Q: What chemical problem does Tail protein X, from Pseudomonadota, pose for an antibody Fv?

A: The site mixes acidic and polar groups with exposed aromatic and aliphatic side chains. A binder has to cover the greasy parts while leaving the polar ones with partners or with water. All structures and outcomes here are computed, from predicted complexes judged at their interface, and none is measured.

Q: The target sequence is: MTKRDPINYRVRNGERLDQIIYRHYDIKSDELSDILEFIYVSNPHLAAIKQPFKTPLTIFLPSLPELVKSQGVNLWD

The starting design is: VH: DVQLQESGPGLVKPSQSLSLTCTVTGYFSPSNYLWNWIRQFPGNKLEWMGYILNSRLFAYNPSLKSRISITRDTSKNQFFLQLNSVTTEDTATYYCAIRRRASEYWGQGTLVTVSA VL: DIVLTQSPTIMSVSPGEKVTLTCSASSSIIPFQLYWYQQKPGSSPKVWIYSTSNLASGVPARFSGSGSGTSYSLTISSMEAEDAASYFCLQMYTPPFTFGGGTKLELK

Computed backbone of the complex, before any changes:
Amino acid sequence: MTKRDPINYRVRNGERLDQIIYRHYDIKSDELSDILEFIYVSNPHLAAIKQPFKTPLTIFLPSLPELVKSQGVNLWD
Amino acid sequence: DVQLQESGPGLVKPSQSLSLTCTVTGYFSPSNYLWNWIRQFPGNKLEWMGYILNSRLFAYNPSLKSRISITRDTSKNQFFLQLNSVTTEDTATYYCAIRRRASEYWGQGTLVTVSA
Amino acid sequence: DIVLTQSPTIMSVSPGEKVTLTCSASSSIIPFQLYWYQQKPGSSPKVWIYSTSNLASGVPARFSGSGSGTSYSLTISSMEAEDAASYFCLQMYTPPFTFGGGTKLELK
Repeated sequence: MTKRDPINYRVRNGERLDQIIYRHYDIKSDELSDILEFIYVSNPHLAAIKQPFKTPLTIFLPSLPELVKSQGVNLWD
Repeated sequence: DVQLQESGPGLVKPSQSLSLTCTVTGYFSPSNYLWNWIRQFPGNKLEWMGYILNSRLFAYNPSLKSRISITRDTSKNQFFLQLNSVTTEDTATYYCAIRRRASEYWGQGTLVTVSA
Repeated sequence: DIVLTQSPTIMSVSPGEKVTLTCSASSSIIPFQLYWYQQKPGSSPKVWIYSTSNLASGVPARFSGSGSGTSYSLTISSMEAEDAASYFCLQMYTPPFTFGGGTKLELK
């Protein structure tokens, strides 16, 4: 999986953002936190929206930036 | 509550490196902010240079990729720009900016002039 | 790279007039990723409208934003002196993130 095109995703009622991310991007669990924050930066309107999501809601799923692979350390900051 | 301040030399000679520091103060958790450098040329054109997020996610403008490095020091709430092999075309006001969700903070900017 | 075109470079309007600033993208973008910034001389840019239509904190209600696809606009329903500034659009849809060239809005 070298690249995902950006899409405008229509959320289904009851979905959570982590479910959408795992399904769309095929990422590892230790990458989820960074990708979540990138999605929030890419979707400022989500800051005020509770999960699980209610319809109608559309979110932008960007192409992912470059990731530096962790050497087994999963520390915040 | 959150303030950003750019610092570094205001004059750099061609072919040398430009090094800037952004210092963040106030009540601030350094995780989960997108840390950007942006520059504004004479004539007001703005250019996004690159970002870093959580020391793991980064992107550089392809026009700068061979010359740019963005790093951070979380122990001092500092984040750095290095731009190598500068020319007079790199003369600009340089801003640091941080962003998390709907919150966005910019520094005041620092003018860097590249001149012989 | 997505090019954002803002024309004209300078626009002069009288107090009370409706103002529409435009931002045209070279290819279709997602409205969530279109931002507007206001910049006054001597100051850094400030986010003014995020995600096409949401006003940033402290922005007067006379401002609004709209658009989709390749065409976006910022509207001031009634021009006031404090609105004189440069306005830039930004796309964060796909890297490299790019700004429009800006429109300087002047009071007549």

How do they meet?

A: Numbering is sequential along each chain, and binder residues carry VH or VL. CDR-H2 lies against target D34, F38 and the loop from P65 to V68. VH R101 forms a salt bridge with target E37, while VL loops reach target N8, S42 and F60.

Q: What does VH S31Y/L57N do?

A: This candidate is inferior to the start by the score, and its pose is uncertain. VH S31 has no consistent contact, but VH L57 rests against target D34, P65 and L67. Polar asparagine probably suits that largely nonpolar spot less well, though the tyrosine could contribute.

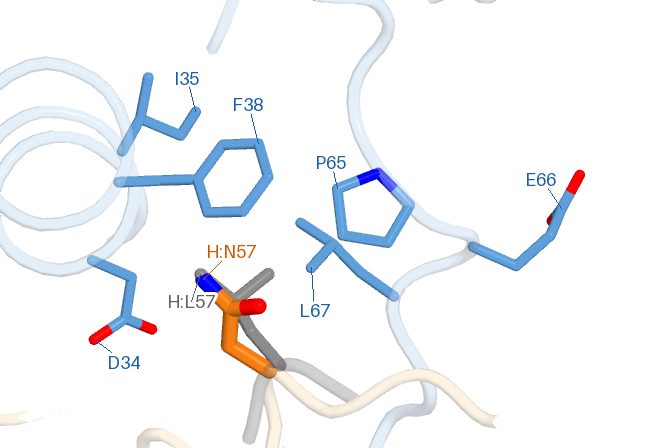
VH L57N beside target D34, F38, P65 and L67, with the old side chain gray, the new one orange and target residues blue. Dashes in these pictures mark polar contacts in a single prediction; the text counts only contacts that most of the models share.

Q: And VH N32G/Y33L/R99G?

A: By the score it is superior, and it becomes the current lead. VH N32 leans on target E37, whereas the glycine hydrogen-bonds to it through the backbone. VH L33 gains a faint touch on target V41, and VH 99 grazes V41 before and after. New hydrogen bonds also join VH N54 to target E37 and VH R101 to target S42. Smaller side chains may let the loops settle, but no single substitution can be credited.

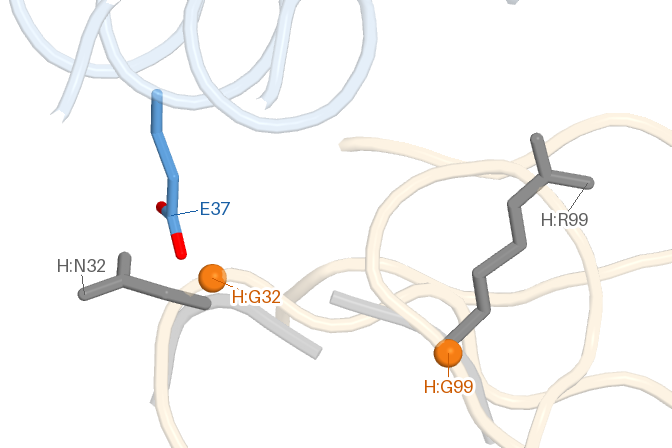
VH N32G/R99G near target E37, with the old binder laid onto the new pose.

Q: How does VH R56T/L57Y/R100L compare?

A: It is far inferior to the current lead, with no reliable placement. VH R56 makes a salt bridge to target D34 that threonine cannot reproduce. Tyrosine may crowd the space VH L57 fills beside target P65 and L67, and VH R100, which lies against target P44, changes too. Their separate effects are unknown.

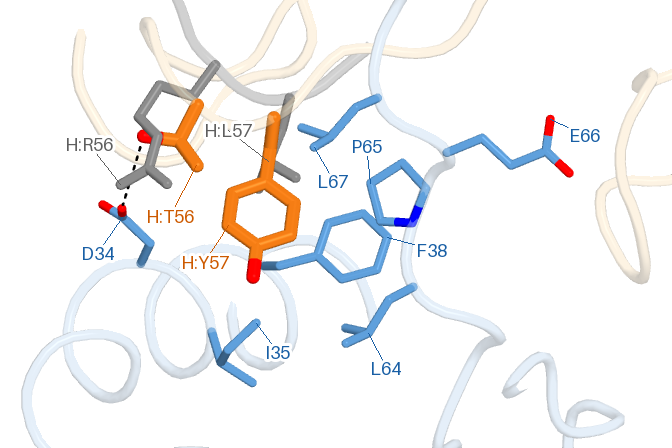
VH R56T/L57Y with target D34, F38, P65 and L67.

Q: What about VL P95S/F97L?

A: The score is essentially unchanged, so the current lead stays. Neither CDR-L3 position holds a steady contact before or after, which fits the result. Elsewhere, VH R101 trades its contacts with target S42 for packing on P44.

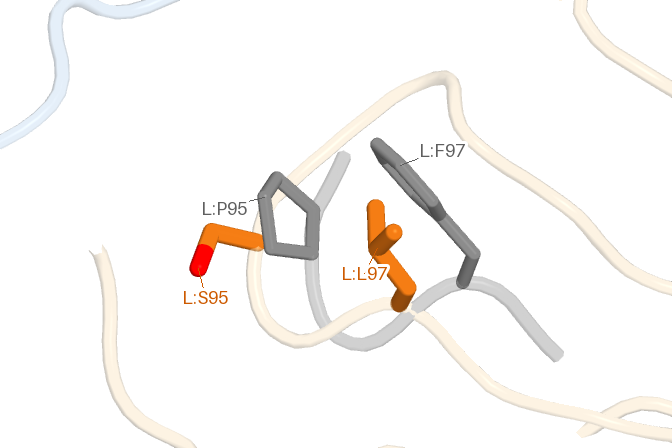
VL P95S/F97L, with no target residue near enough to be drawn.

Q: What follows from VH L57R with VL Y93H?

A: The candidate is inferior by the score and is set aside, its pose unresolved. VH L57 gives way to a long, charged side chain, and VL Y93, which covers target P6 and F60, to a smaller, more polar ring. Either could plausibly spoil nonpolar packing.

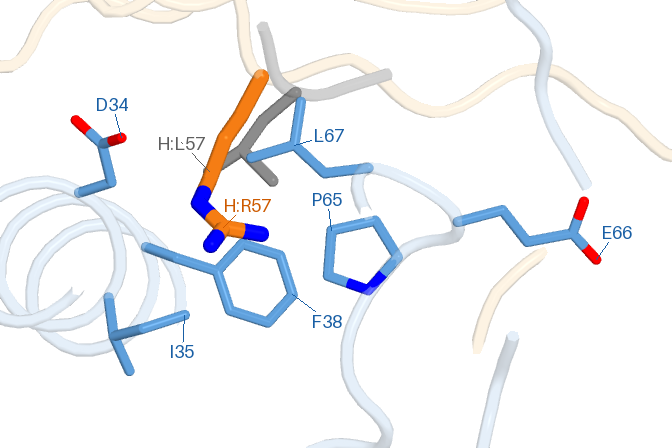
VH L57R among target D34, F38, P65 and L67.

Q: And VH R101L with VL I30S?

A: This pair is superior by the score and is carried forward. VH R101 packs against and hydrogen-bonds to target S42; leucine lightly touches V41, S42 and F60. VL I30 lies on target I7, N8 and F60; serine instead hydrogen-bonds to N8. VL P95 also comes to rest on target S63. A likely reading is better matching, with leucine near nonpolar surface and a hydroxyl beside an amide, though the two are not tested apart.

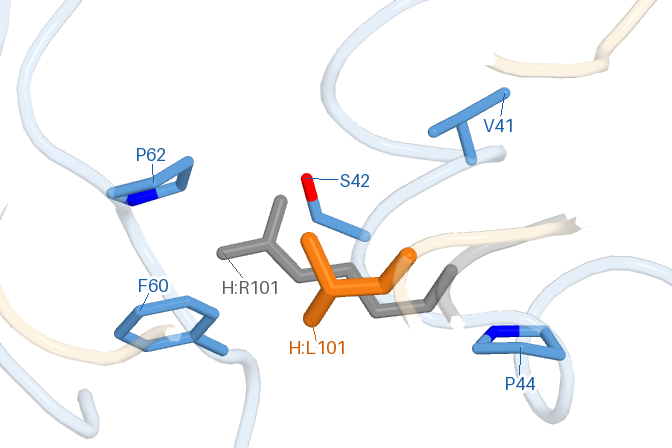
VH R101L with target V41, S42, P44, F60 and P62.

Q: How does VH F58N with VL Q33M fare?

A: It comes out far inferior, without a dependable pose, and is dropped. VH F58 pairs its backbone with that of target E66 and packs against E66 and V68. Asparagine could keep the backbone bond but lacks the ring's broad surface. VL Q33 lies on target F60, and methionine gives up its amide. Either loss might matter.

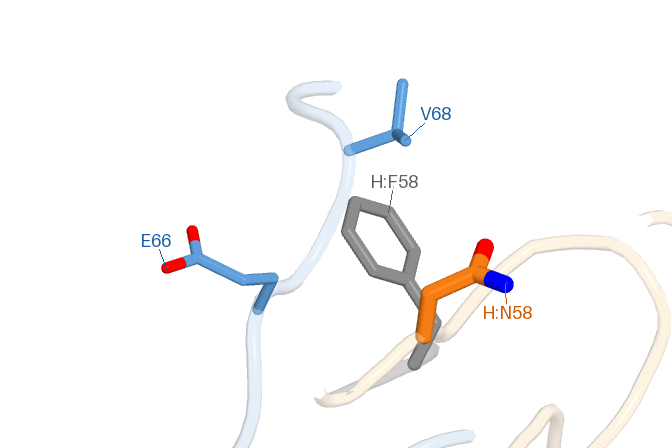
VH F58N by target E66 and V68, with the variant laid onto the earlier design's pose.

Q: What does VH R100G do alone?

A: It is superior by the score, giving a new current lead. The arginine rests on target P44, while glycine only brushes V41. VH Y51 also loses its packing on target P65, and VH R56 a hydrogen bond to the V68 backbone. The contacts do not explain the gain; perhaps CDR-H3 fits more easily without the bulk or charge.

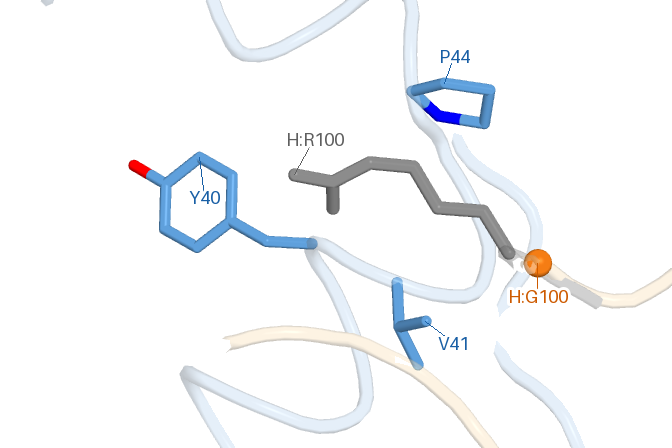
VH R100G near target Y40, V41 and P44.

Q: What about VH Y51E with VL F32Y/P95Q?

A: By the score this is far inferior, and no trustworthy pose emerges, so the current lead holds. VH Y51 packs against target F38, and glutamate would put a negative charge beside that ring and near an acidic helix. That is a plausible cause, but VL F32, which skims target N8, and VL P95, which meets S63, change as well.

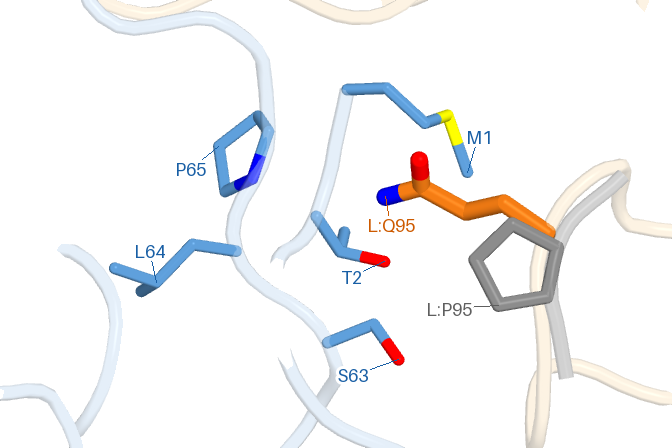
VL P95Q with target S63, L64 and P65.

Q: And VH L33F with VL F32L/F97L?

A: The candidate is superior by the score and takes over as the current lead. VL L32 packs on target N8, which phenylalanine only skims. VH 33 still just grazes target V41, and VL 97 has no steady contact either way. VH L34 and VH L101 gain packing on target F38, and VH Y51 regains P65, although VH N54 loses its bond to E37. The benefit may be indirect, through closer seating around target F38.

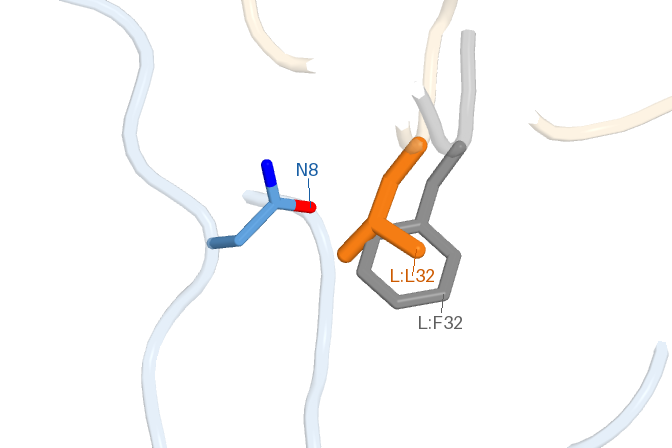
VL F32L beside target N8.

Q: What happens with VH F33L and VL Q33R?

A: The result is far inferior by the score, and neither is kept. VL Q33 by now hydrogen-bonds to target N8; arginine bonds to the S42 backbone instead, while still lying on F60. VH 33 keeps its faint touch on target V41. VH G32 and VH N54 gain bonds to target E37, but VL L32 leaves N8 and VH Y51 leaves P65. The extra hydrogen bonds apparently do not make up for what is lost.

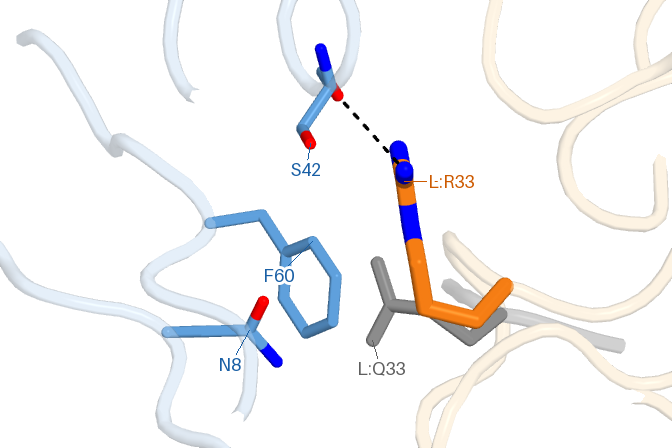
VL Q33R with target N8, S42 and F60.

Q: How about VH L34G/Y51R/L53P?

A: It is far inferior to the current lead and cannot be placed with confidence. All three original residues pack on target F38, with VH L34 also reaching V41, VH Y51 reaching P65 and VH L53 reaching E37. Glycine removes a side chain, arginine adds charge and proline constrains the backbone, probably dismantling this cluster between them.

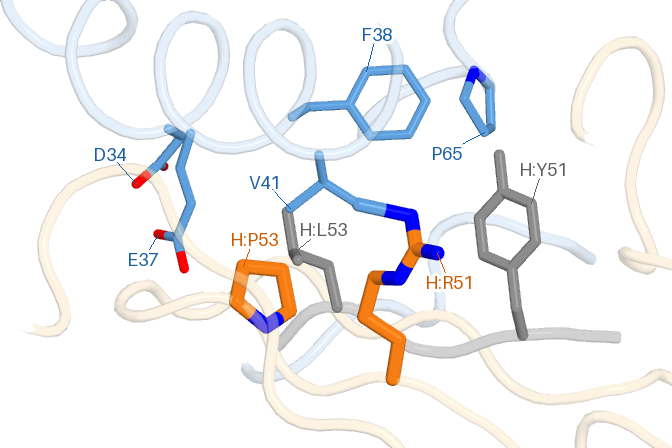
VH Y51R/L53P around target E37, F38 and P65.

Q: And VH L34I/L53I?

A: This candidate is inferior by the score, so the leucines stay. VH I53 keeps the contacts with target E37 and F38, but VH I34 holds only V41. VH Y51 and VH L101 also lose target F38. Isoleucine is similarly greasy but branches closer to the backbone, which suggests that shape matters here as well as hydrophobicity.

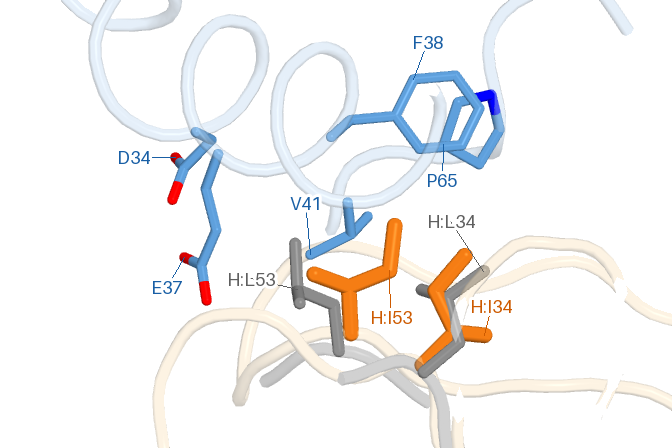
VH L34I/L53I with target E37, F38 and V41.

Q: What does VH F33L/S55M/A59I give?

A: It is far inferior by the score and is discarded. The three positions keep their contacts: VH 33 grazes target V41, VH 55 grazes V68 and VH 59 packs on P65. VH N54 gains a bond to target E37, while VH Y51 loses P65. Isoleucine might crowd that proline, but the same shift accompanies the earlier reversal of VH F33, so the phenylalanine may be supporting the fit.

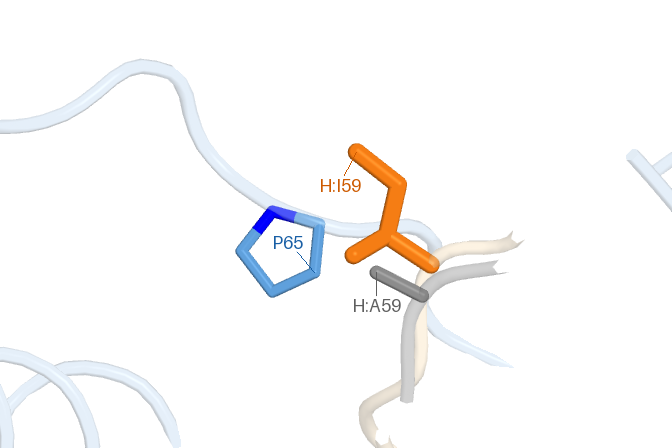
VH A59I against target P65.

Q: What about VL M92V/P95S?

A: The score rates it superior, and it becomes the current lead. VL 92 barely reaches target F60 either way, and serine gives up the packing of VL P95 on target S63. VL Y93 loses a hydrogen bond to the target P6 backbone, while VH N54 regains its bond to E37 and VH R56 packs on D34. The gain looks indirect. VL P95S was part of a neutral pair in an earlier background, which is not enough to credit the valine.

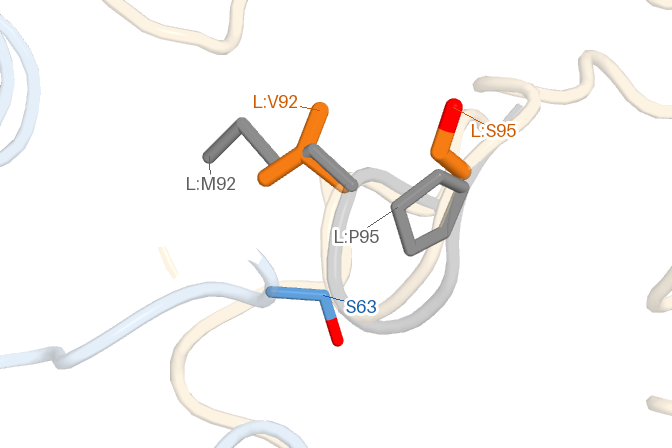
VL M92V/P95S with target S63.

Q: Which design is best overall?

A: That last candidate, which is far superior to the start by the score and has a confidently predicted interface. It carries VH N32G/Y33F/R99G/R100G/R101L and VL I30S/F32L/M92V/P95S/F97L.

Its sequence is: VH: DVQLQESGPGLVKPSQSLSLTCTVTGYFSPSGFLWNWIRQFPGNKLEWMGYILNSRLFAYNPSLKSRISITRDTSKNQFFLQLNSVTTEDTATYYCAIGGLASEYWGQGTLVTVSA VL: DIVLTQSPTIMSVSPGEKVTLTCSASSSISPLQLYWYQQKPGSSPKVWIYSTSNLASGVPARFSGSGSGTSYSLTISSMEAEDAASYFCLQVYTSPLTFGGGTKLELK

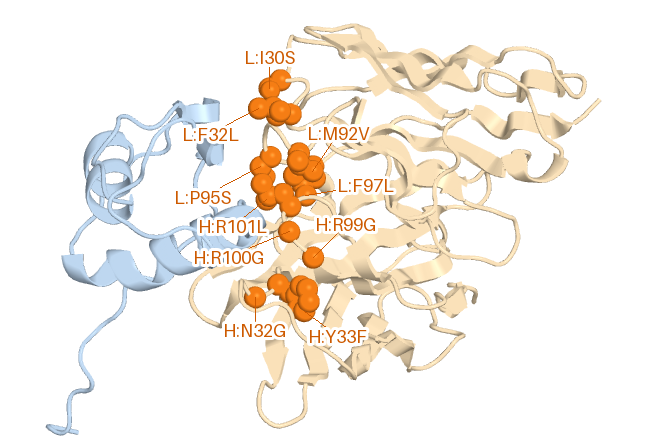
The whole final complex, with the target pale blue, the binder pale orange and side chains that differ from the start as orange spheres.

Q: What does this target want from a binder?

A: The predictions favor a well-fitted nonpolar cluster around target F38: leucines at VH 34, 53, 57 and 101, and tyrosine at VH 51. At the acidic edge, they favor VH R56 against target D34 and VH N54 bonding to D34 and E37. VH F58 supplies a ring and backbone pairing along the target loop at E66 and V68. Target N8 suits the neutral polar groups of VL S30 and VL Q33, with VL L32 alongside, while VL Y93 covers target P6 and F60.

They also favor glycine over arginine at VH 100, the one substitution tested alone. The other preferences rest on combined changes, which argue against polar or bulkier replacements for VH L57, charge at VH 51 or VL 33, isoleucines at VH 34 and 53, and giving up VH F33, R56 or F58. For predicted binding, keeping the packing around target F38 and P65 appears to count for more than adding hydrogen bonds.